The target is a YceI family protein from Flavobacteriaceae, possibly a single domain of it: MKTQILIFVLLLVSVMQSQEKKVTRVGEVTFESKTSIEDIYAKNSQAASIFLLHEKTVAFNVLLRSFKFDKALMQEHFNEKYVHSDKYPSAKFKGVIIDDIDLKSPKKHSDVELDGIMEFHGVTKPIKVTADIVVKSDQSIVFTSVFKLKLEDYKVAVPALMKDKISPEIVVNVRANYK

The starting design is a 68-residue minibinder: MSKKKKEKKEDELIKELLKIMDEDVKLYAKLFNIDDDDDDEEKEIMKEIKKLNEKFKRLFKELMKLQQ

Modelled complex:
């Protein structure tokens, strides 16, 4: 009994030392394309993400085949014709928090600037995004960000017949909960 | 600085940032998949990430100044 308690206490200390690295495998990413003719919405609930608190760095790896659409044909076209997920299976992002913020104490941080780099559709580009970061009393963290992404910047072609239905600029929402 | 020289400098900075991203992808993948508390491997990966982040911040800042 006492030996098992000591082992349990040592495991708790080990977990506390590794809290600087926070991981989720169920991050949420949505994107929306809105035009006067059609709204296209997709959701991915399997985004992998790591948050390094001392380095003030977040990284995402988002498998494109995990995006779900209401219409199966649209999902097939997304993967085969637009993002070519067989060749480019994931979107990847790294962002470094520029502001000198305290991620150790419970607090809500709004409009936090990140200097980032995005790899998508075989194109890698620097980007700036903002995020809200909530550090909760139980040390869990909620990361949310909303930003726009120009399909042309990543060489995603929209056929002329589809330009009234697919916005050239999509709105991306990110939500990750690191427990 | 002429337009052509500015564009060449931008291209060089972007190429350096791309190299950092390639290294980051490997390091974050390793760090993400560490299931146990291998403190020595994790610490070495974190040390490399720190070096890359210092370089990333400097290069990104230089790129933003050039694009002003």
């Amino acid at each position: 009994m006492k030996t098992q308690i000591l082992i349990f206490v040592l495991l708790l200390v080990s977990v506390m030392q590794s809290q600087e690295k926070k991981v989720t495998r169920v991050g949420e990413v949505t994107f929306e394309s809105k035009t006067s003719i059609e709204d296209i919405y997709a959701k991915n609930s399997q985004a992998a993400s790591i948050f390094l608190l001392h380095e003030k760095t977040v990284a995402f790896n988002v498998l494109l085949r995990s995006f779900k659409f209401d219409k199966a044909l649209m999902q097939e076209h997304f993967n085969e014709k637009y993002v070519h997920s067989d060749k480019y299976p994931s979107a990847k992002f790294k962002g470094v928090i520029i502001d000198d913020i305290d991620l150790k104490s419970p607090k809500k941080h709004s409009d936090v600037e990140l200097d980032g780099i995005m790899e998508f559709h075989g194109v890698t580009k620097p980007i700036k995004v903002t995020a809200d970061i909530v550090v909760k009393s139980d040390q869990s963290i909620v990361f949310t960000s909303v930003f726009k992404l120009k399909l042309e910047d990543y060489k995603v072609a929209v056929p002329a017949l589809m330009k009234d239905k697919i916005s050239p600029e999509i709105v991306v929402n990110v939500r990750a909960n690191y427990k | 600085m002429s337009k052509k020289k500015k564009e060449k400098k931008e291209d060089e900075l972007i190429k350096e940032l791309l190299k950092i991203m390639d290294e980051d992808v490997k390091l974050y993948a390793k760090l993400f998949n560490i299931d146990d508390d291998d403190d020595d491997e994790e610490k070495e990966i974190m040390k490399e990430i720190k070096k890359l982040n210092e370089k990333f911040k400097r290069l990104f800042k230089e790129l933003m100044k050039l694009q002003q």

The site consists mostly of target β-strands, where nonpolar residues such as I50, L52, V96 and I117 lie among charged ones such as K92, K94 and D115. Target loops add K21, R25 and E55. The binder lays two helices, joined by a loop, across this surface.

All structures and binding effects described here are computed, so however plausible they seem, they remain unmeasured predictions. Each trial mutates the best design so far, called the reference, and is compared with it. Target residues are always identified as such; all others belong to the binder.

Trial 1. What happens with L17T in helix 1 and E42D in helix 2?

Prediction: The pair is predicted to be very harmful, and the starting design remains the reference. The shorter D42 keeps the salt bridge to target K21 but no longer packs against it. T17 rests on target I117, which L17 only grazed. Both new residues suit helices less well, which may contribute, but neither mutation is tested alone.

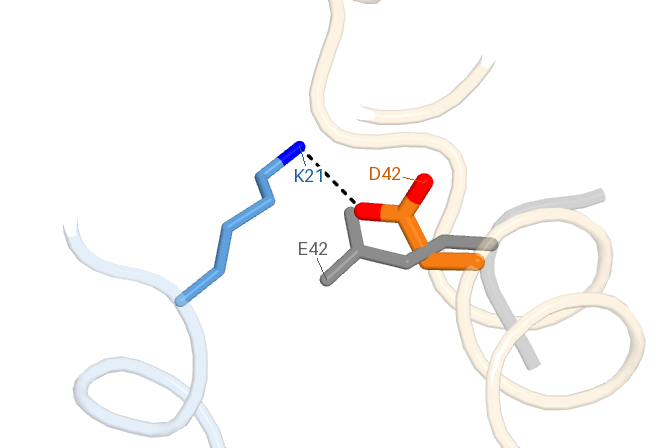
E42D beside target K21, with the old side chain in gray, the new one in orange and the target in blue. In every panel, a dashed line is a polar contact in that particular model; a bond that most other predictions lack is treated as absent in the text.

Trial 2. How does the design fare with F56D and L63F, both in helix 2?

Prediction: The result is computed to be strongly unfavorable, and both are dropped. In the reference, F56 covers target K94, V96, D115, G116 and I117, while L63 meets target P126. The mutant cannot be placed reliably on the target. Replacing a well-packed ring with a charge near target D115 is a likely cause, though L63F may share the blame.

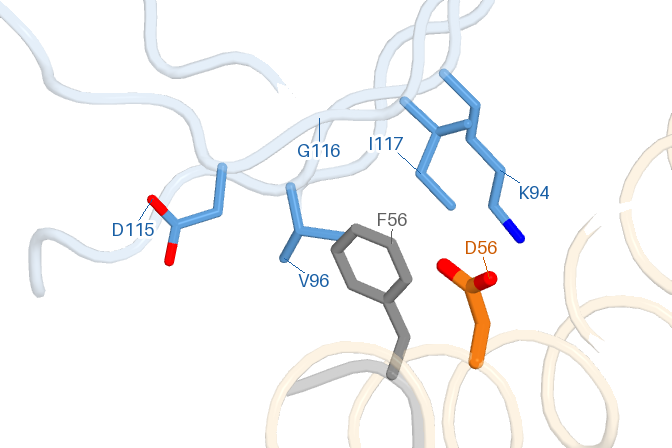
F56D with target K94, V96, D115, G116 and I117.

Trial 3. What do the loop mutations I34M and D37E do?

Prediction: They are predicted to be helpful and enter the reference. M34 only brushes target K21, as I34 did, and neither D37 nor E37 holds a steady contact, so the local contacts do not explain the gain. Elsewhere, Y28 gains a hydrogen bond to target K94, M21 and F32 extend their packing, and L31 stops packing against target K21.

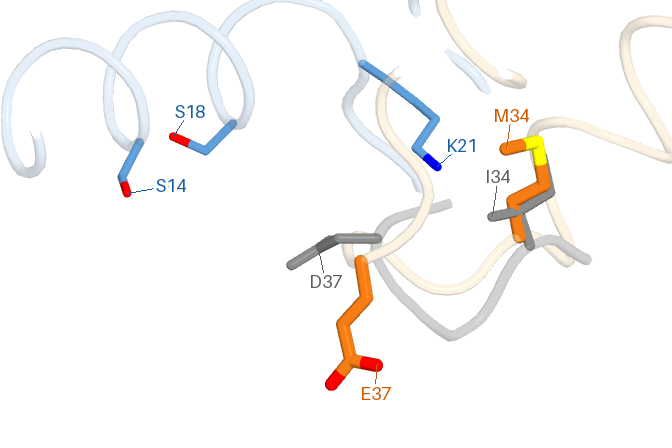
I34M and D37E with target S14, S18 and K21.

Trial 4. What follows from F32D in helix 1 and F60Y in helix 2?

Prediction: This combination is predicted to be very harmful and is discarded. F32 spreads over target V23, T24, R25, A48 and S49, whereas D32 offers only a salt bridge to target R25. Y60 adds a hydrogen bond to the backbone of target G116 but leaves target K128. The salt bridge may be poor compensation for the ring at 32, although this trial cannot separate the mutations.

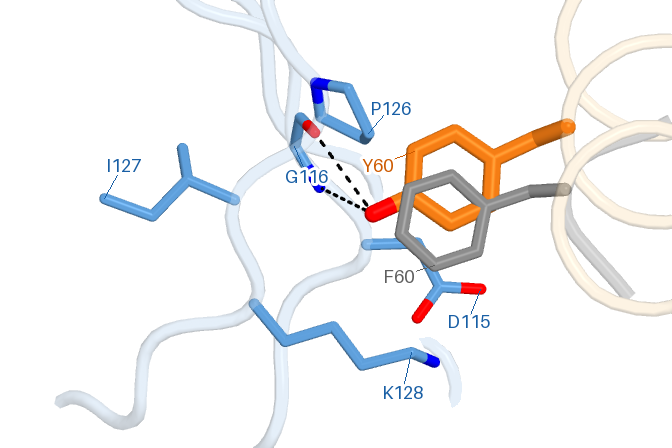
F60Y with target D115, G116, P126, I127 and K128.

Trial 5. What about F32S, together with D39S in the loop?

Prediction: These are computed to be strongly unfavorable, so the reference stands. S32 keeps no steady hold on the target, and position 39 has none before or after. The binder shifts, and L18, M21 and D24 lose packing farther along helix 1. This suggests that the ring at 32 helps seat the whole helix.

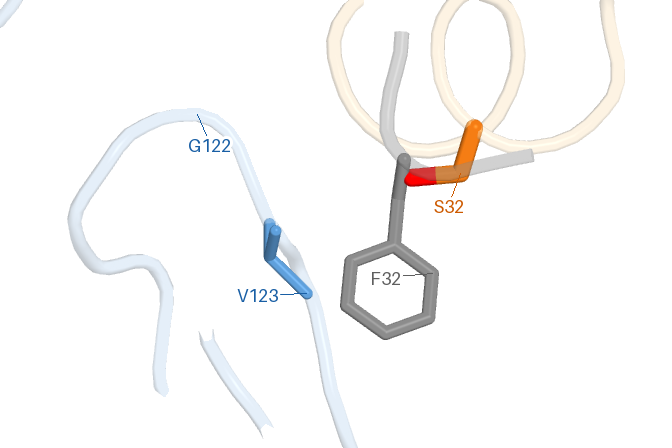
F32S, with the old binder laid onto the new pose and target G122 and V123 drawn.

Trial 6. What is the effect of L18A alone, in helix 1?

Prediction: The mutation is computed to be favorable and is carried forward. Alanine lies against target T124 just as leucine did, so the contacts offer no clear explanation. A small side chain may simply fit more comfortably here.

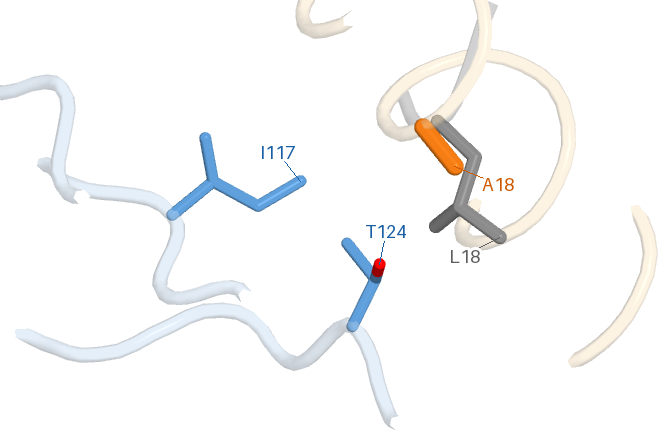
L18A with target I117 and T124.

Trial 7. How do V25F in helix 1 and E42F in helix 2 affect the design?

Prediction: Together they are predicted to be helpful, and both join the reference. V25 scarcely reached target K92, but F25 lies across target A59, F60, K92 and F93. F42 gives up the salt bridge to target K21 while still packing against that residue, and M21 gains target M118 and E119. The ring at 25 plausibly fills space that valine left open, though the credit cannot be divided.

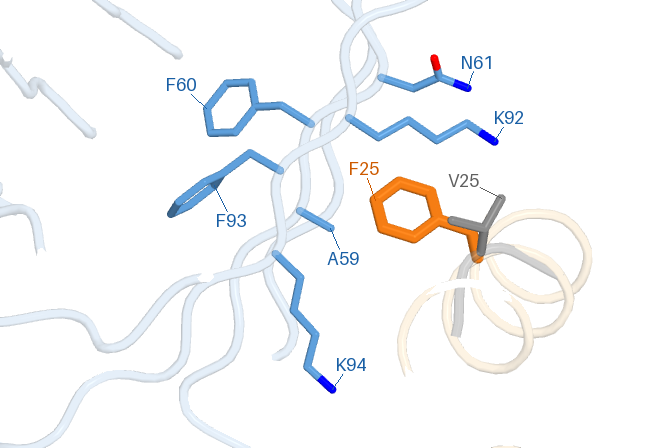
V25F with target A59, F60, N61, K92, F93 and K94.

Trial 8. What if I14Y in helix 1 accompanies F60Y?

Prediction: The pair is predicted to be harmless but no improvement, and is not kept. Y14 retains the contact with target P126 and adds target K125. Y60 preserves the packing of F60 and hydrogen-bonds to the backbone of target G116. Tolerance of Y60 here points to F32D as the likelier problem in trial 4.

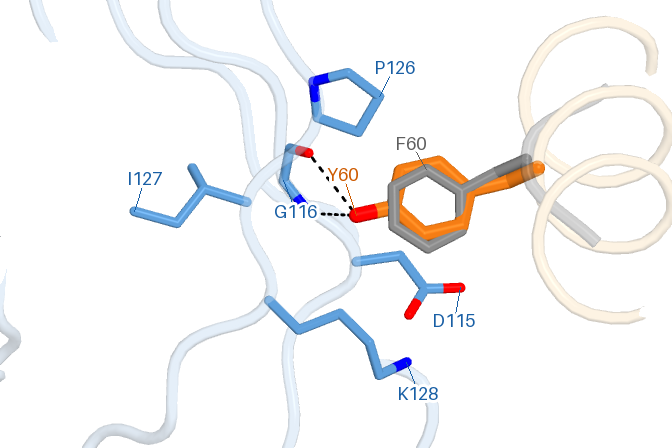
F60Y beside target D115, G116, P126, I127 and K128.

Trial 9. What comes of A18S in helix 1 and K57Y in helix 2?

Prediction: The effect is computed to be about neutral, leaving the reference unchanged. S18 stays against target T124 and adds a hydrogen bond to it, consistent with a small residue suiting this spot. K57 only skimmed target V96, and Y57 finds no lasting partner.

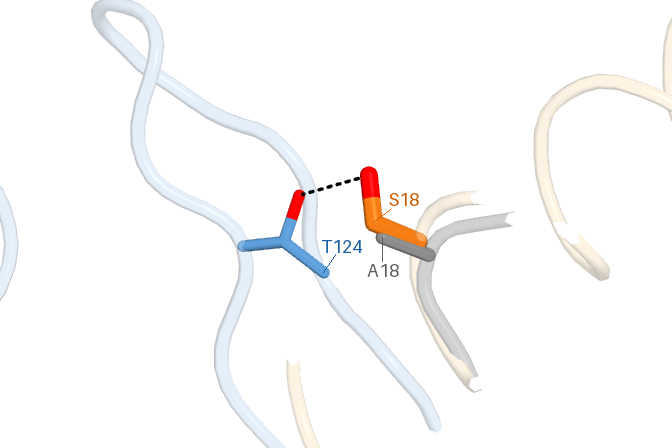
A18S with target T124.

Trial 10. How does the binder respond to D24R in helix 1 and N53L in helix 2?

Prediction: These mutations are predicted to be very harmful and are rejected. D24 formed a salt bridge with target K94, whereas R24 puts a like charge beside it. N53 hydrogen-bonded to target E55, T57 and K94, which a leucine side chain cannot do, although L53 touches target E55, T57 and V96. Both mutations deprive target K94 of a polar partner, so either could drive the loss.

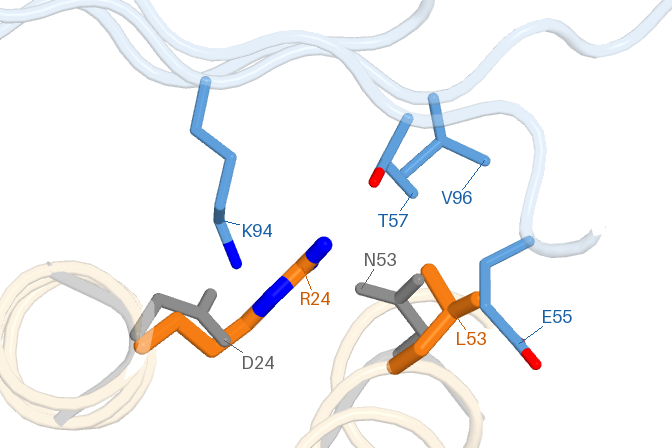
N53L and D24R with target E55, T57, K94 and V96.

Trial 11. What happens when F32Y and F42Y each add a hydroxyl to a ring?

Prediction: The change is predicted to be harmless, without a gain, and the reference stays. Y32 still covers target V23, R25 and A48, and hydrogen-bonds to the backbone of target T24, while the backbone bond to target K21 disappears. Y42 leans on target K21 as F42 did. Preserved ring packing probably explains the tolerance.

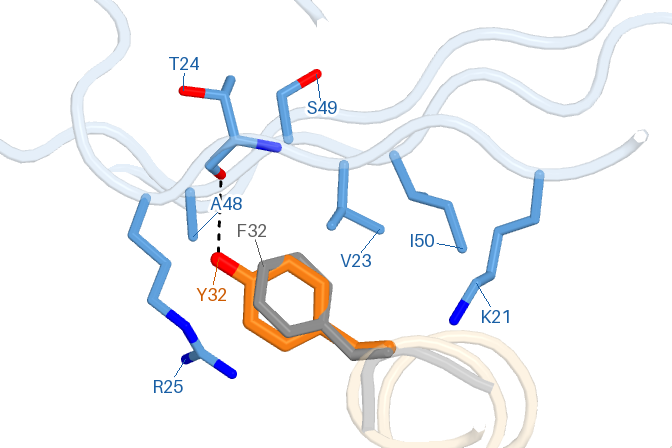
F32Y with target K21, V23, T24, R25, A48, S49 and I50.

Trial 12. What do L31Y in helix 1 and K50Y in helix 2 bring?

Prediction: The pair is computed to be unfavorable and is set aside. Y31 keeps leucine's contacts, including target I50 and L52, and adds packing against target K21. Y50 meets target E55 as lysine did. However, E37, which by now touches target Q19 and E20 in the reference, loses both. The added bulk may displace the binder's loop, but the responsible mutation is unclear.

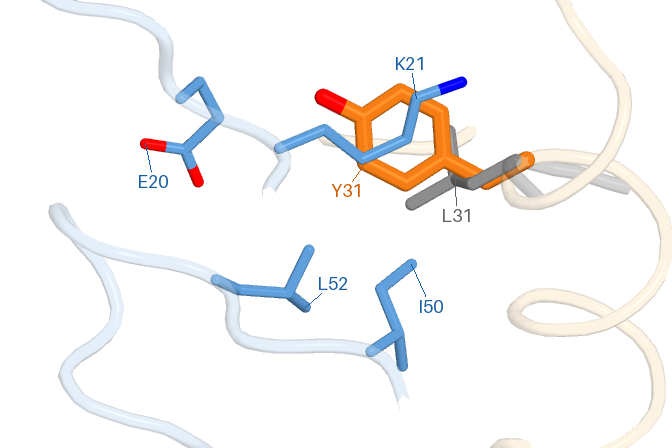
L31Y with target E20, K21, I50 and L52.

Trial 13. What does F32W do on its own?

Prediction: It is computed to be roughly neutral, so F32 remains. Tryptophan keeps phenylalanine's contacts and extends to target T24 and S49, while N33 loses a hydrogen bond to target R25, and M21 and F60 lose some packing. This patch appears to accept a larger ring without rewarding it.

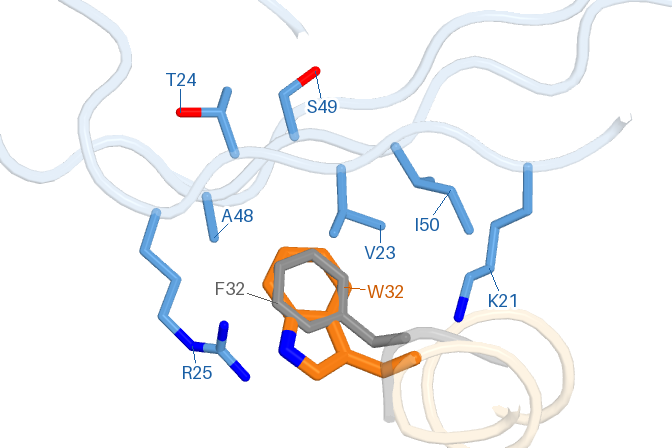
F32W with target K21, V23, T24, R25, A48, S49 and I50.

Trial 14. What results from combining L31S and F60L?

Prediction: They are predicted to be harmless, though no better, and are not adopted. S31 loses target I50 and L52 but retains the backbone hydrogen bond to target K21, which needs no particular side chain. L60 stays on target D115 and G116, trading target P126 and K128 for target V96 and I117. Neither original side chain seems essential.

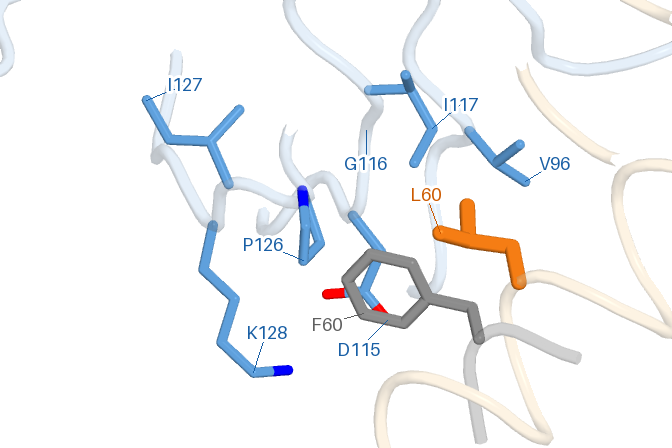
F60L with target V96, D115, G116, I117, P126, I127 and K128.

Trial 15. How does F25Y compare with the reference?

Prediction: The mutation is computed to be about neutral, and F25 is retained. Y25 still rests on target A59, F60 and K92. It hydrogen-bonds to the backbone of target F60 and F93 but no longer packs against the latter. The new bonds may only repay the cost of taking the hydroxyl out of water.

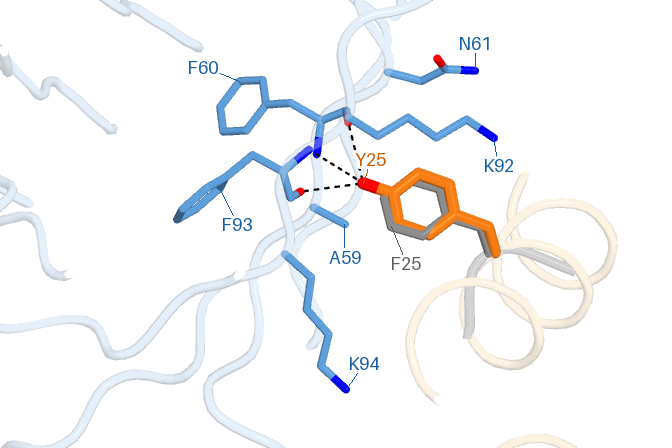
F25Y with target A59, F60, N61, K92, F93 and K94.

Trial 16. What about M21Q in helix 1 with K50H in helix 2?

Prediction: This pair is predicted to be harmless, with no advantage, and the reference holds. M21 spans target K92, F93, I117, M118 and E119. Q21 touches only target I117 but hydrogen-bonds to its backbone, and H50 adds a hydrogen bond to its neighbor, target E55. Polar gains may offset the lost packing.

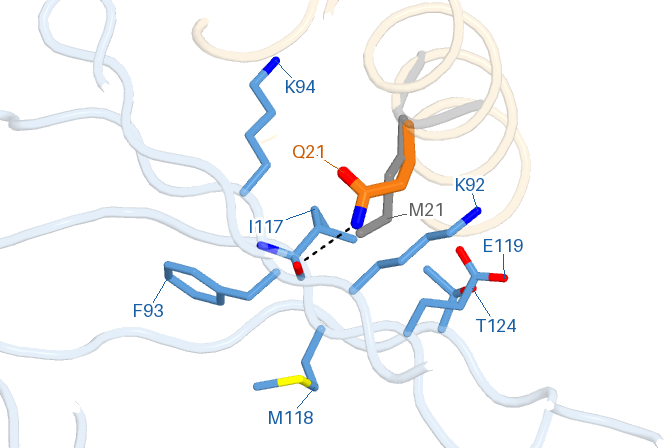
M21Q with target K92, F93, K94, I117, M118, E119 and T124.

The best design overall comes from trial 7. It carries L18A, V25F, I34M, D37E and E42F, has a confidently modelled interface, and is predicted to be far better than the start: MSKKKKEKKEDELIKELAKIMDEDFKLYAKLFNMDDEDDDEFKEIMKEIKKLNEKFKRLFKELMKLQQ

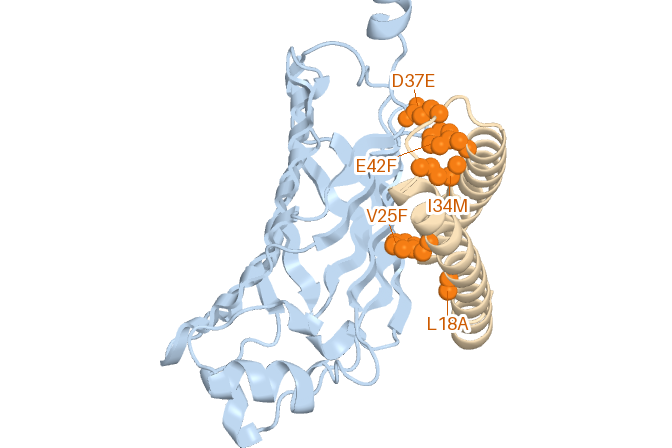
The final complex, with the target in pale blue, the binder in pale orange and side chains that differ from the start as orange spheres.

Against this target, the predictions favor aromatic side chains laid across the strands. On helix 1, that means phenylalanine or tyrosine at 25, over target A59 and K92, and phenylalanine, tyrosine or tryptophan at 32, over target V23, R25 and A48. Y28 packs between them, though it is never varied. On helix 2, F56 covers target V96 and I117, while position 60 accepts a ring or leucine. Position 42 can meet target K21 with a ring instead of a salt bridge.

The predictions also favor a small residue at 18 and polar partners for target K94, supplied by D24 and N53. M34 and E37 in the loop are favored as a pair, as are F25 and F42. The computed losses, all from paired mutations, argue against small polar residues at 32, aspartate at 56, and a positive charge at 24 combined with leucine at 53. They also argue against L17T with E42D, and L31Y with K50Y. Extra hydrogen bonds at positions that already pack well bring no clear predicted gain.